Interviewer: What is the target, and where does the binder sit?

Designer: It is a PhiE125 gp8 family phage protein from Alphaproteobacteria. The site is a largely hydrophobic helical surface, bordered by strands and loops.

Interviewer: The target sequence is: MRPMLIGAPAIEPVSLADAKSWLREDGGDEDELIQALIVAARMTLEAYTRRFFITQSWRLVFDCWPPSVGASATLRIPFAPFQSVTAIRVFDASDAPQTLNAATYRAPPSMEGGRVSFASAPPAPARARDGIEMDVDVGYGALASDAPQPLRQAMLTLVAHWREYRGDSGDDALPKAVAQLAAPYRRERLL

The starting minibinder, 64 residues long, is: MLEELFMDILEWVLEMLREDDDEIDEAFAEHVVDSFKEFFKKFTGEDNDDIDDFIDDLFSERFN

A model of the two together, with the target as the first chain:
């Protein structure tokens, strides 16, 4: 499976105004810096937690159906929070897609990864590589307030930390306060 | 100064994602790289192939 981002989040969980209020910043001279720190904080905490904060769209590309589809008519999507499957395409030998009817599968929302259930065996791809495309929406929601408040606070704390130290601390780890706020949201990696 | 901070952040995120050695983490790392390249372009006011090449080397060292 090869994932591809096809629709970036439309907003950040923390606005420029929120960050400036937290920093007690009155002027606009550092707005561009603060905006960049907000983006960096979101990406850092998305990587740390393995969760997407704001709705975004990904394309999952498969060569063929995973074995679980044949065995149990199910497929796991390791993206969280999972919202929906927006399209499934299966390609023939001429690179022509067949878009599956949405009524032939179910993929309920989940705070963990997605689970797709097929009503019957889906068509097998005839294209040897990249024979299947699955587009998905993931994240807590489209609004800044949809992201859990502790994660939004972790972002603010991280932005303030970086603004103060500007990389001269020599400490590359997340500040303890940030890690404590984000830790309950970390997805466990099963061995 | 500011460039150094964002490079340190980028290196840290890429290293954390490399630890899992997961295709999802690699795809997310590619997105992070693209976002930082766009930031540097906006911040410096122009394309800088040396910065882009350095960022690409950081990625390749971890996800080659």
């Amino acid at each position: 499976m090869r994932p591809m981002l096809i629709g970036a989040p439309a907003i950040e969980p923390v606005s420029l105004a929120d960050a400036k209020s937290w920093l007690r910043e009155d002027g606009g001279d550092e707005d561009e810096l603060i905006q960049a720190l907000i983006v960096a904080a979101r990406m850092t905490l998305e990587a740390y937690t393995r969760r997407f904060f704001i709705t975004q769209s990904w394309r999952l590309v498969f060569d063929c159906w995973p074995p679980s589809v044949g065995a149990s008519a199910t497929l796991r999507i390791p993206f969280a929070p999972f919202q929906s499957v927006t399209a499934i395409r299966v390609f023939d030998a001429s690179d022509a897609p067949q878009t599956l009817n949405a009524a032939t599968y179910r993929a309920p929302p989940s705070m963990e990864g997605g689970r797709v259930s097929f009503a019957s065996a889906p068509p097998a791809p005839a294209r040897a590589r990249d024979g299947i495309e699955m587009d998905v929406d993931v994240g807590y929601g489209a609004l800044a307030s949809d992201a859990p408040q502790p994660l939004r606070q972790a972002m603010l704390t991280l932005v303030a930390h970086w603004r103060e130290y500007r990389g001269d601390s020599g400490d590359d780890a997340l500040p303890k306060a940030v890690a404590q706020l984000a830790a309950p949201y970390r997805r466990e990696r099963l061995l | 100064m500011l460039e150094e901070l964002f490079m340190d952040i980028l290196e840290w995120v890429l290293e954390m994602l490399r630890e899992d050695d997961d295709e999802i983490d690699e795809a997310f790392a590619e997105h992070v790289v693209d976002s930082f390249k766009e930031f540097f372009k906006k911040f410096t006011g122009e394309d800088n192939d040396d910065i882009d090449d350095f960022i690409d080397d950081l990625f390749s060292e971890r996800f080659n």

How do they meet?

Designer: Binder helix 1 runs across target L33, A40, T44 and W162, while helix 2 covers target M43, F52 and P78. All structures and outcomes here come from computer predictions, not measurements. Each mutant is compared with the parent sequence, the best design so far.

Interviewer: Do L2E, I9E and E19W make the association less stable?

Designer: Yes, far less stable in the prediction. In the parent sequence, binder L2 touches target L33, binder I9 meets target A40 and W162, and binder E19 has no lasting contact. The mutant cannot be placed reliably. Charges at hydrophobic contacts are a plausible cause, though the edits cannot be separated.

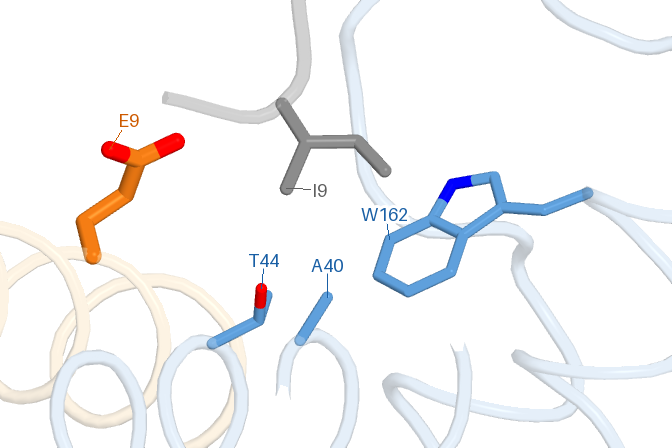
I9E, overlaid on the earlier pose, with the old side chain gray, the new one orange, and target A40, T44 and W162 blue. Here and below, any dashes link polar atoms that lie close in one sampled model; the text counts only contacts that most of the models share.

Interviewer: Is I9Y alone likely to make the binder stickier?

Designer: No, it is predicted to be much less sticky, with no dependable binding position. The space beside target A40 and W162 probably suits isoleucine better than a large ring with a polar tip.

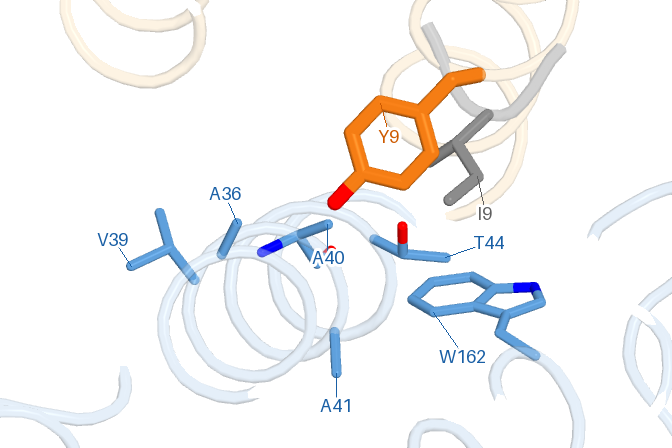
I9Y, overlaid on the earlier pose, near target A40, T44 and W162.

Interviewer: Is the L5Y, I24V, F28W mutant a weaker or stronger partner?

Designer: Far weaker, the prediction suggests. Binder L5 originally meets target W162 and R166, binder I24 meets target M1, P78 and F79, and binder F28 lies against target M43, E46, A47 and F52. The larger rings may not fit, but the mutant's placement is too uncertain to tell.

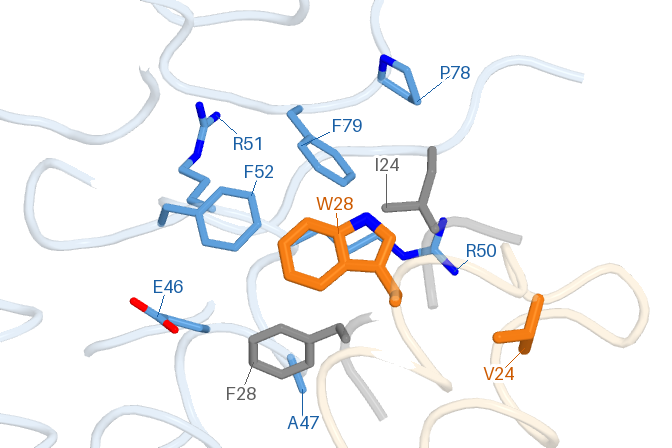
F28W and I24V near target A47, R50, F52, P78 and F79.

Interviewer: Is the L5V, I9M, F28R mutant worth pursuing for binding?

Designer: No, it is predicted to bind far worse, and no reliable arrangement emerges. Arginine puts a charge where binder F28 covers target M43 and F52, which may be costly. The other edits both alter side chains touching target W162, so they could contribute too.

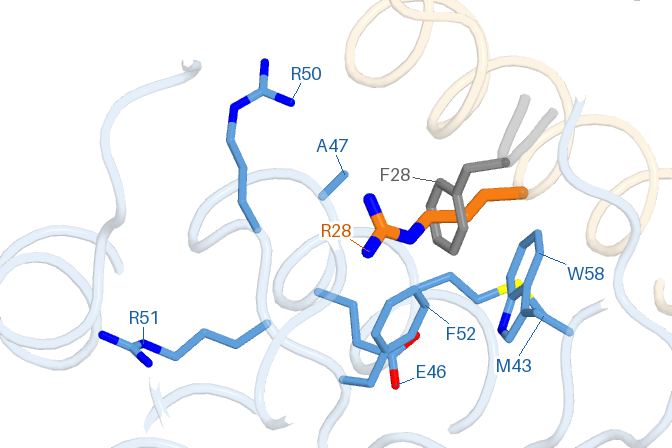
F28R near target M43, E46, R50 and F52.

Interviewer: What do I9W, W12R and D25Q do to binding?

Designer: They greatly weaken predicted binding, leaving the binder's position unresolved. Binder position 9 grows bulkier, position 12 loses the ring resting on target T44, A173 and L174, and binder position 25 loses the charge that pairs with target R50. Any of these could matter.

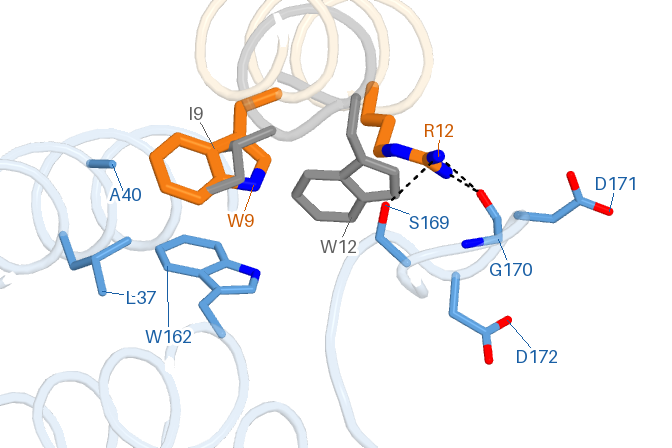
I9W and W12R near target A40, W162, D171 and D172.

Interviewer: Do L5F, D22E and E23L make the association less stable?

Designer: Yes, the modelled association is much less stable. In the parent sequence, binder L5 contacts target W162 and R166, binder D22 forms a salt bridge with target R50, and binder E23 grazes the target's N-terminus. Without a trustworthy mutant structure, the contacts don't explain the loss.

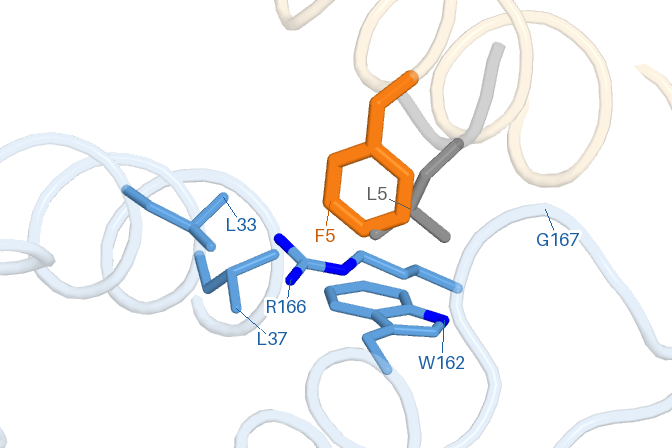
L5F near target L33, L37, W162 and R166.

Interviewer: Are D22T, H31A and S35A likely to make the binder stickier?

Designer: Yes, it is predicted to be stickier, and this becomes the parent sequence. Binder loop position 22 trades its salt bridge with target R50 for a hydrogen bond. On helix 2, H31 and S35 originally touch target M43. Now the binder shifts, both alanines meet target W58, and binder A31 also reaches target P3 and F79. Small, helix-favoring side chains may let it settle differently, though no single edit can take the credit.

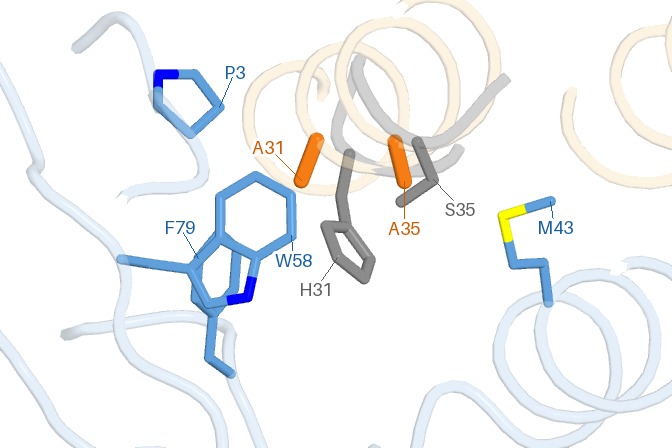
H31A and S35A near target P3, M43, W58 and F79, with the old binder overlaid on the new pose.

Interviewer: Is the I9M mutant a weaker or stronger partner?

Designer: Much weaker, by prediction. Methionine keeps the contact with target W162 and adds target A40, while binder F6 loses target L37. Those changes don't clearly explain so large a drop. Isoleucine's branched, less flexible shape may matter.

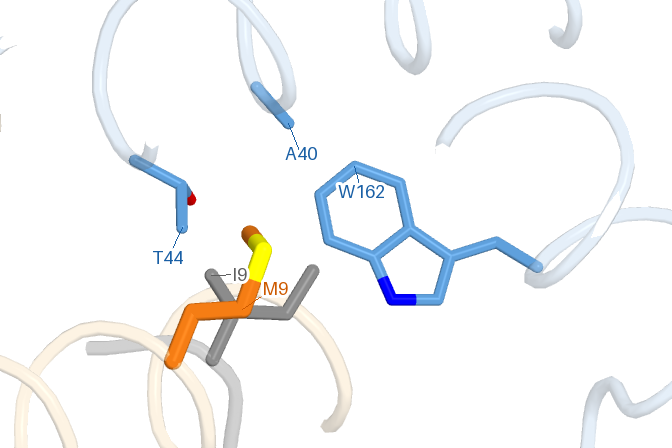
I9M near target A40, T44 and W162.

Interviewer: Is W12V worth pursuing for binding?

Designer: No, it is expected to bind worse. Binder W12 rests against target T44, A173 and L174 and hydrogen-bonds to the backbone of target D172. Valine only brushes the target loop from G170 to D172. It apparently lacks the reach, and its side chain cannot donate that bond.

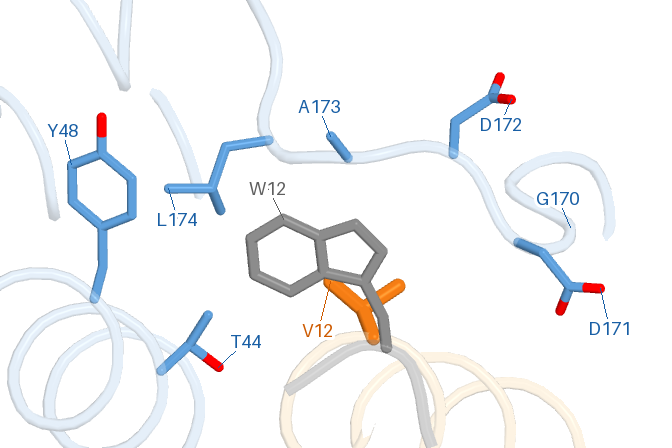
W12V near target T44, D172, A173 and L174.

Interviewer: What does A27I do to binding?

Designer: It strengthens predicted binding and joins the parent sequence. Alanine on binder helix 2 scarcely reaches target M1, P3, P78 and F79, whereas isoleucine nestles against them all. Nearby contacts rearrange too, but filling this hydrophobic patch is the likely benefit.

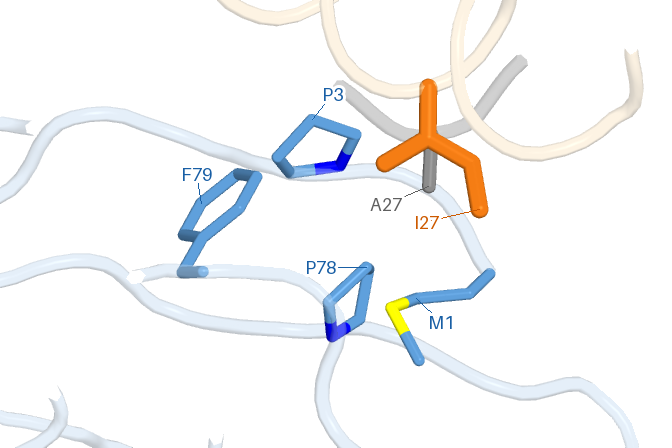
A27I near target M1, P3, P78 and F79.

Interviewer: Do M1F, L5V and A31M make the association less stable?

Designer: Yes, far less stable as modelled. Binder F1 now grazes target R166, and binder V5 makes firmer contact with target R166 and G167. Binder M31 adds target F52 and F79 to alanine's contacts, but binder I27 and F28 lose target P78. Methionine may displace its neighbors, although its effect isn't isolated.

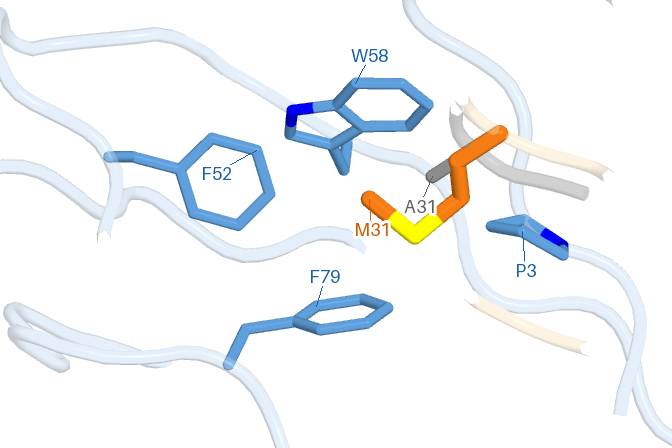
A31M near target P3, F52, W58 and F79.

Interviewer: Is F39L likely to make the binder stickier?

Designer: No, the prediction is far less sticky. On binder helix 2, F39 covers target A36, V39 and M43. Leucine exchanges target A36 for A40, and binder F6 loses target L37. This surface seems to need the flat ring's shape as well as its hydrophobicity.

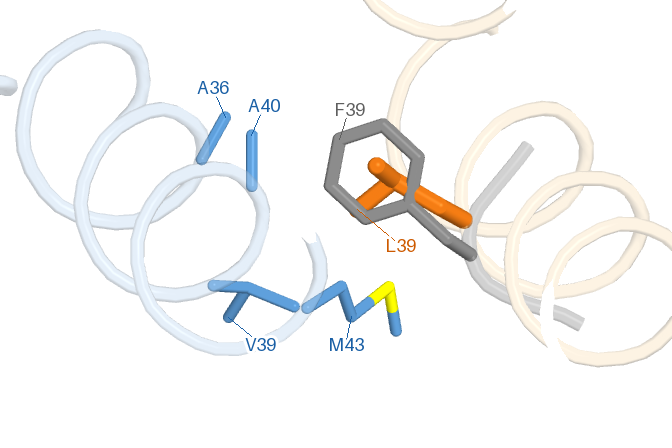
F39L near target A36, V39, A40 and M43.

Interviewer: Is the L2S, V13T, F39I mutant a weaker or stronger partner?

Designer: Far weaker, it appears from the prediction. Binder S2 loses target L33, and binder I39 loses target A36. Binder T13 replaces valine's nonpolar contact with a hydrogen bond to target T44, while binder W12 leaves target T44 and L174. The new bond apparently cannot offset the lost packing.

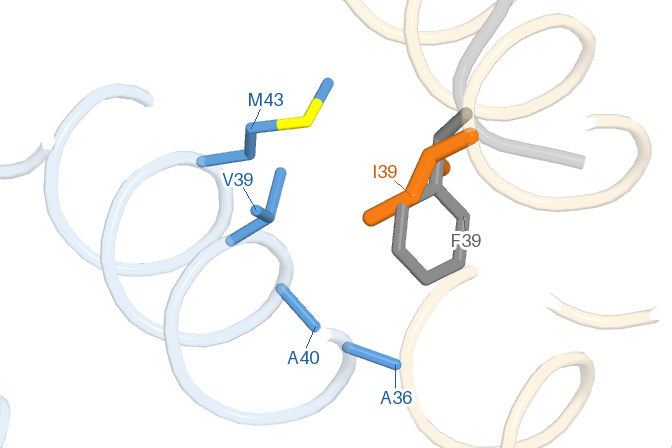
F39I near target A36, V39, A40 and M43.

Interviewer: Is the D8W, A35I, F39W mutant worth pursuing?

Designer: No, its computed binding is far worse. Binder W8 gains contacts with target Y165 and D171 through A173, and binder I35 presses on target M43 and W58, which alanine only skims in the parent sequence. Binder W39, however, loses target M43. The extra bulk may spoil the fit despite the added contacts.

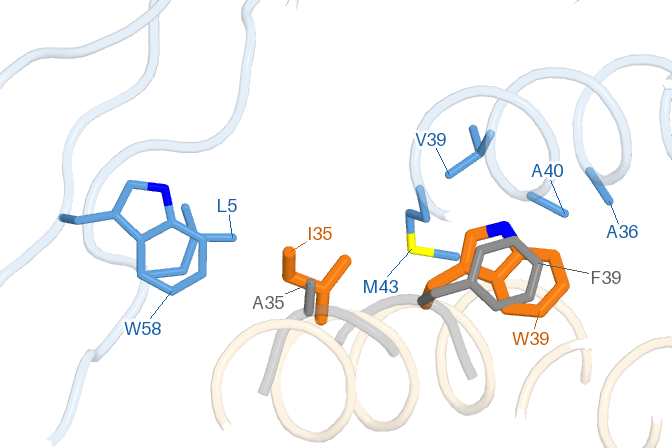
F39W and A35I near target A36, V39, M43 and W58.

Interviewer: What does F6Y do to binding?

Designer: It sharply weakens predicted binding. On binder helix 1, F6 sits against target A36, L37 and A40, and tyrosine retains only A40. Its hydroxyl probably fits poorly on this nonpolar patch.

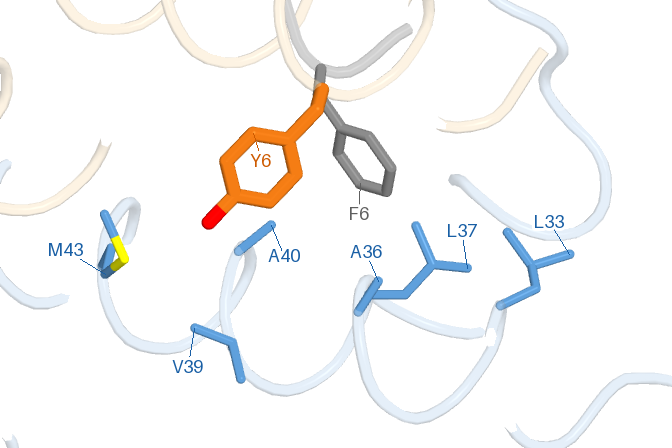
F6Y near target L33, A36, L37 and A40.

Interviewer: Does V13R make the association less stable?

Designer: Yes, predicted stability falls steeply, and the binder has no convincing placement. Binder V13 lies against target T44, where there is probably too little room for a long, charged side chain.

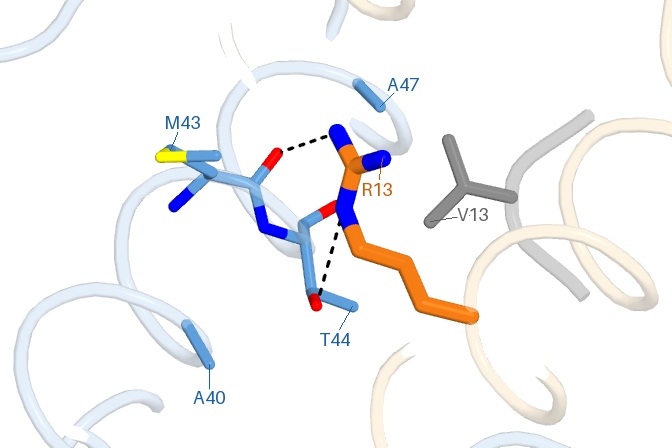
V13R near target A40, M43, T44 and A47.

Interviewer: Are I24E, F28Y and D34S likely to make the binder stickier?

Designer: Yes, stickier by prediction, so the edits are kept. Binder E24 retains target P78 and adds a salt bridge to target R50. Binder Y28 keeps the ring's contacts with target R50, F52, P78 and F79, adding hydrogen bonds to target R187 and the backbones of R50 and P78. Binder S34, like aspartate, bonds to the backbone of target L5. The new polar partners plausibly help, though their individual contributions are unknown.

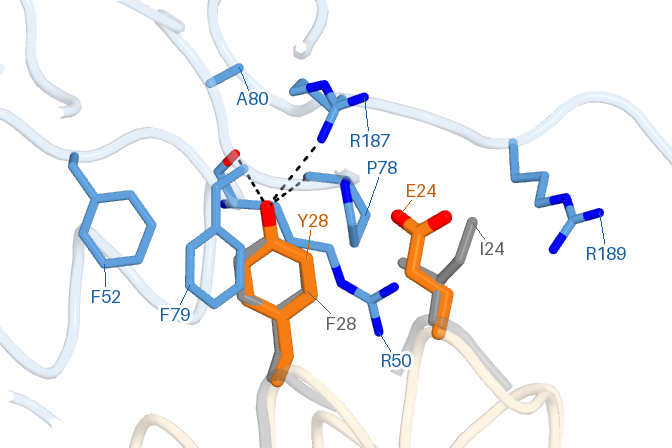
F28Y and I24E near target R50, F52, P78, F79 and R187.

Interviewer: Which design is best overall?

Designer: The one carrying D22T, I24E, A27I, F28Y, H31A, D34S and S35A. It is predicted to bind far better than the start, with a confidently modelled interface. Its sequence is: MLEELFMDILEWVLEMLREDDTEEDEIYAEAVVSAFKEFFKKFTGEDNDDIDDFIDDLFSERFN

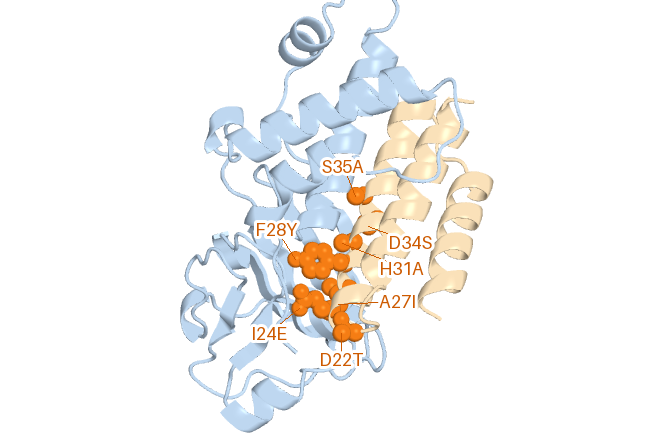
The final complex, with the target pale blue, the binder pale orange, and side chains that differ from the start as orange spheres.

Interviewer: What does this target want from a binder?

Designer: The predictions favor closely fitted hydrophobic side chains. On helix 1, that means binder F6 against target A36, L37 and A40, binder I9 against target W162, compact binder V13 against target T44, and large binder W12 reaching target A173 and L174.

On helix 2, they favor binder F39 across target A36, V39 and M43, and branched binder I27 against target P3, P78 and F79. Grouped edits also suggest small residues at binder positions 31 and 35, an acid at 24 facing target R50, and tyrosine at binder 28, where its hydroxyl has polar partners.

They disfavor a hydroxyl on binder F6, tyrosine or methionine at binder position 9, valine at 12, arginine at 13 and leucine at 39. Added bulk or polarity appears useful only where the target offers space or a partner for it.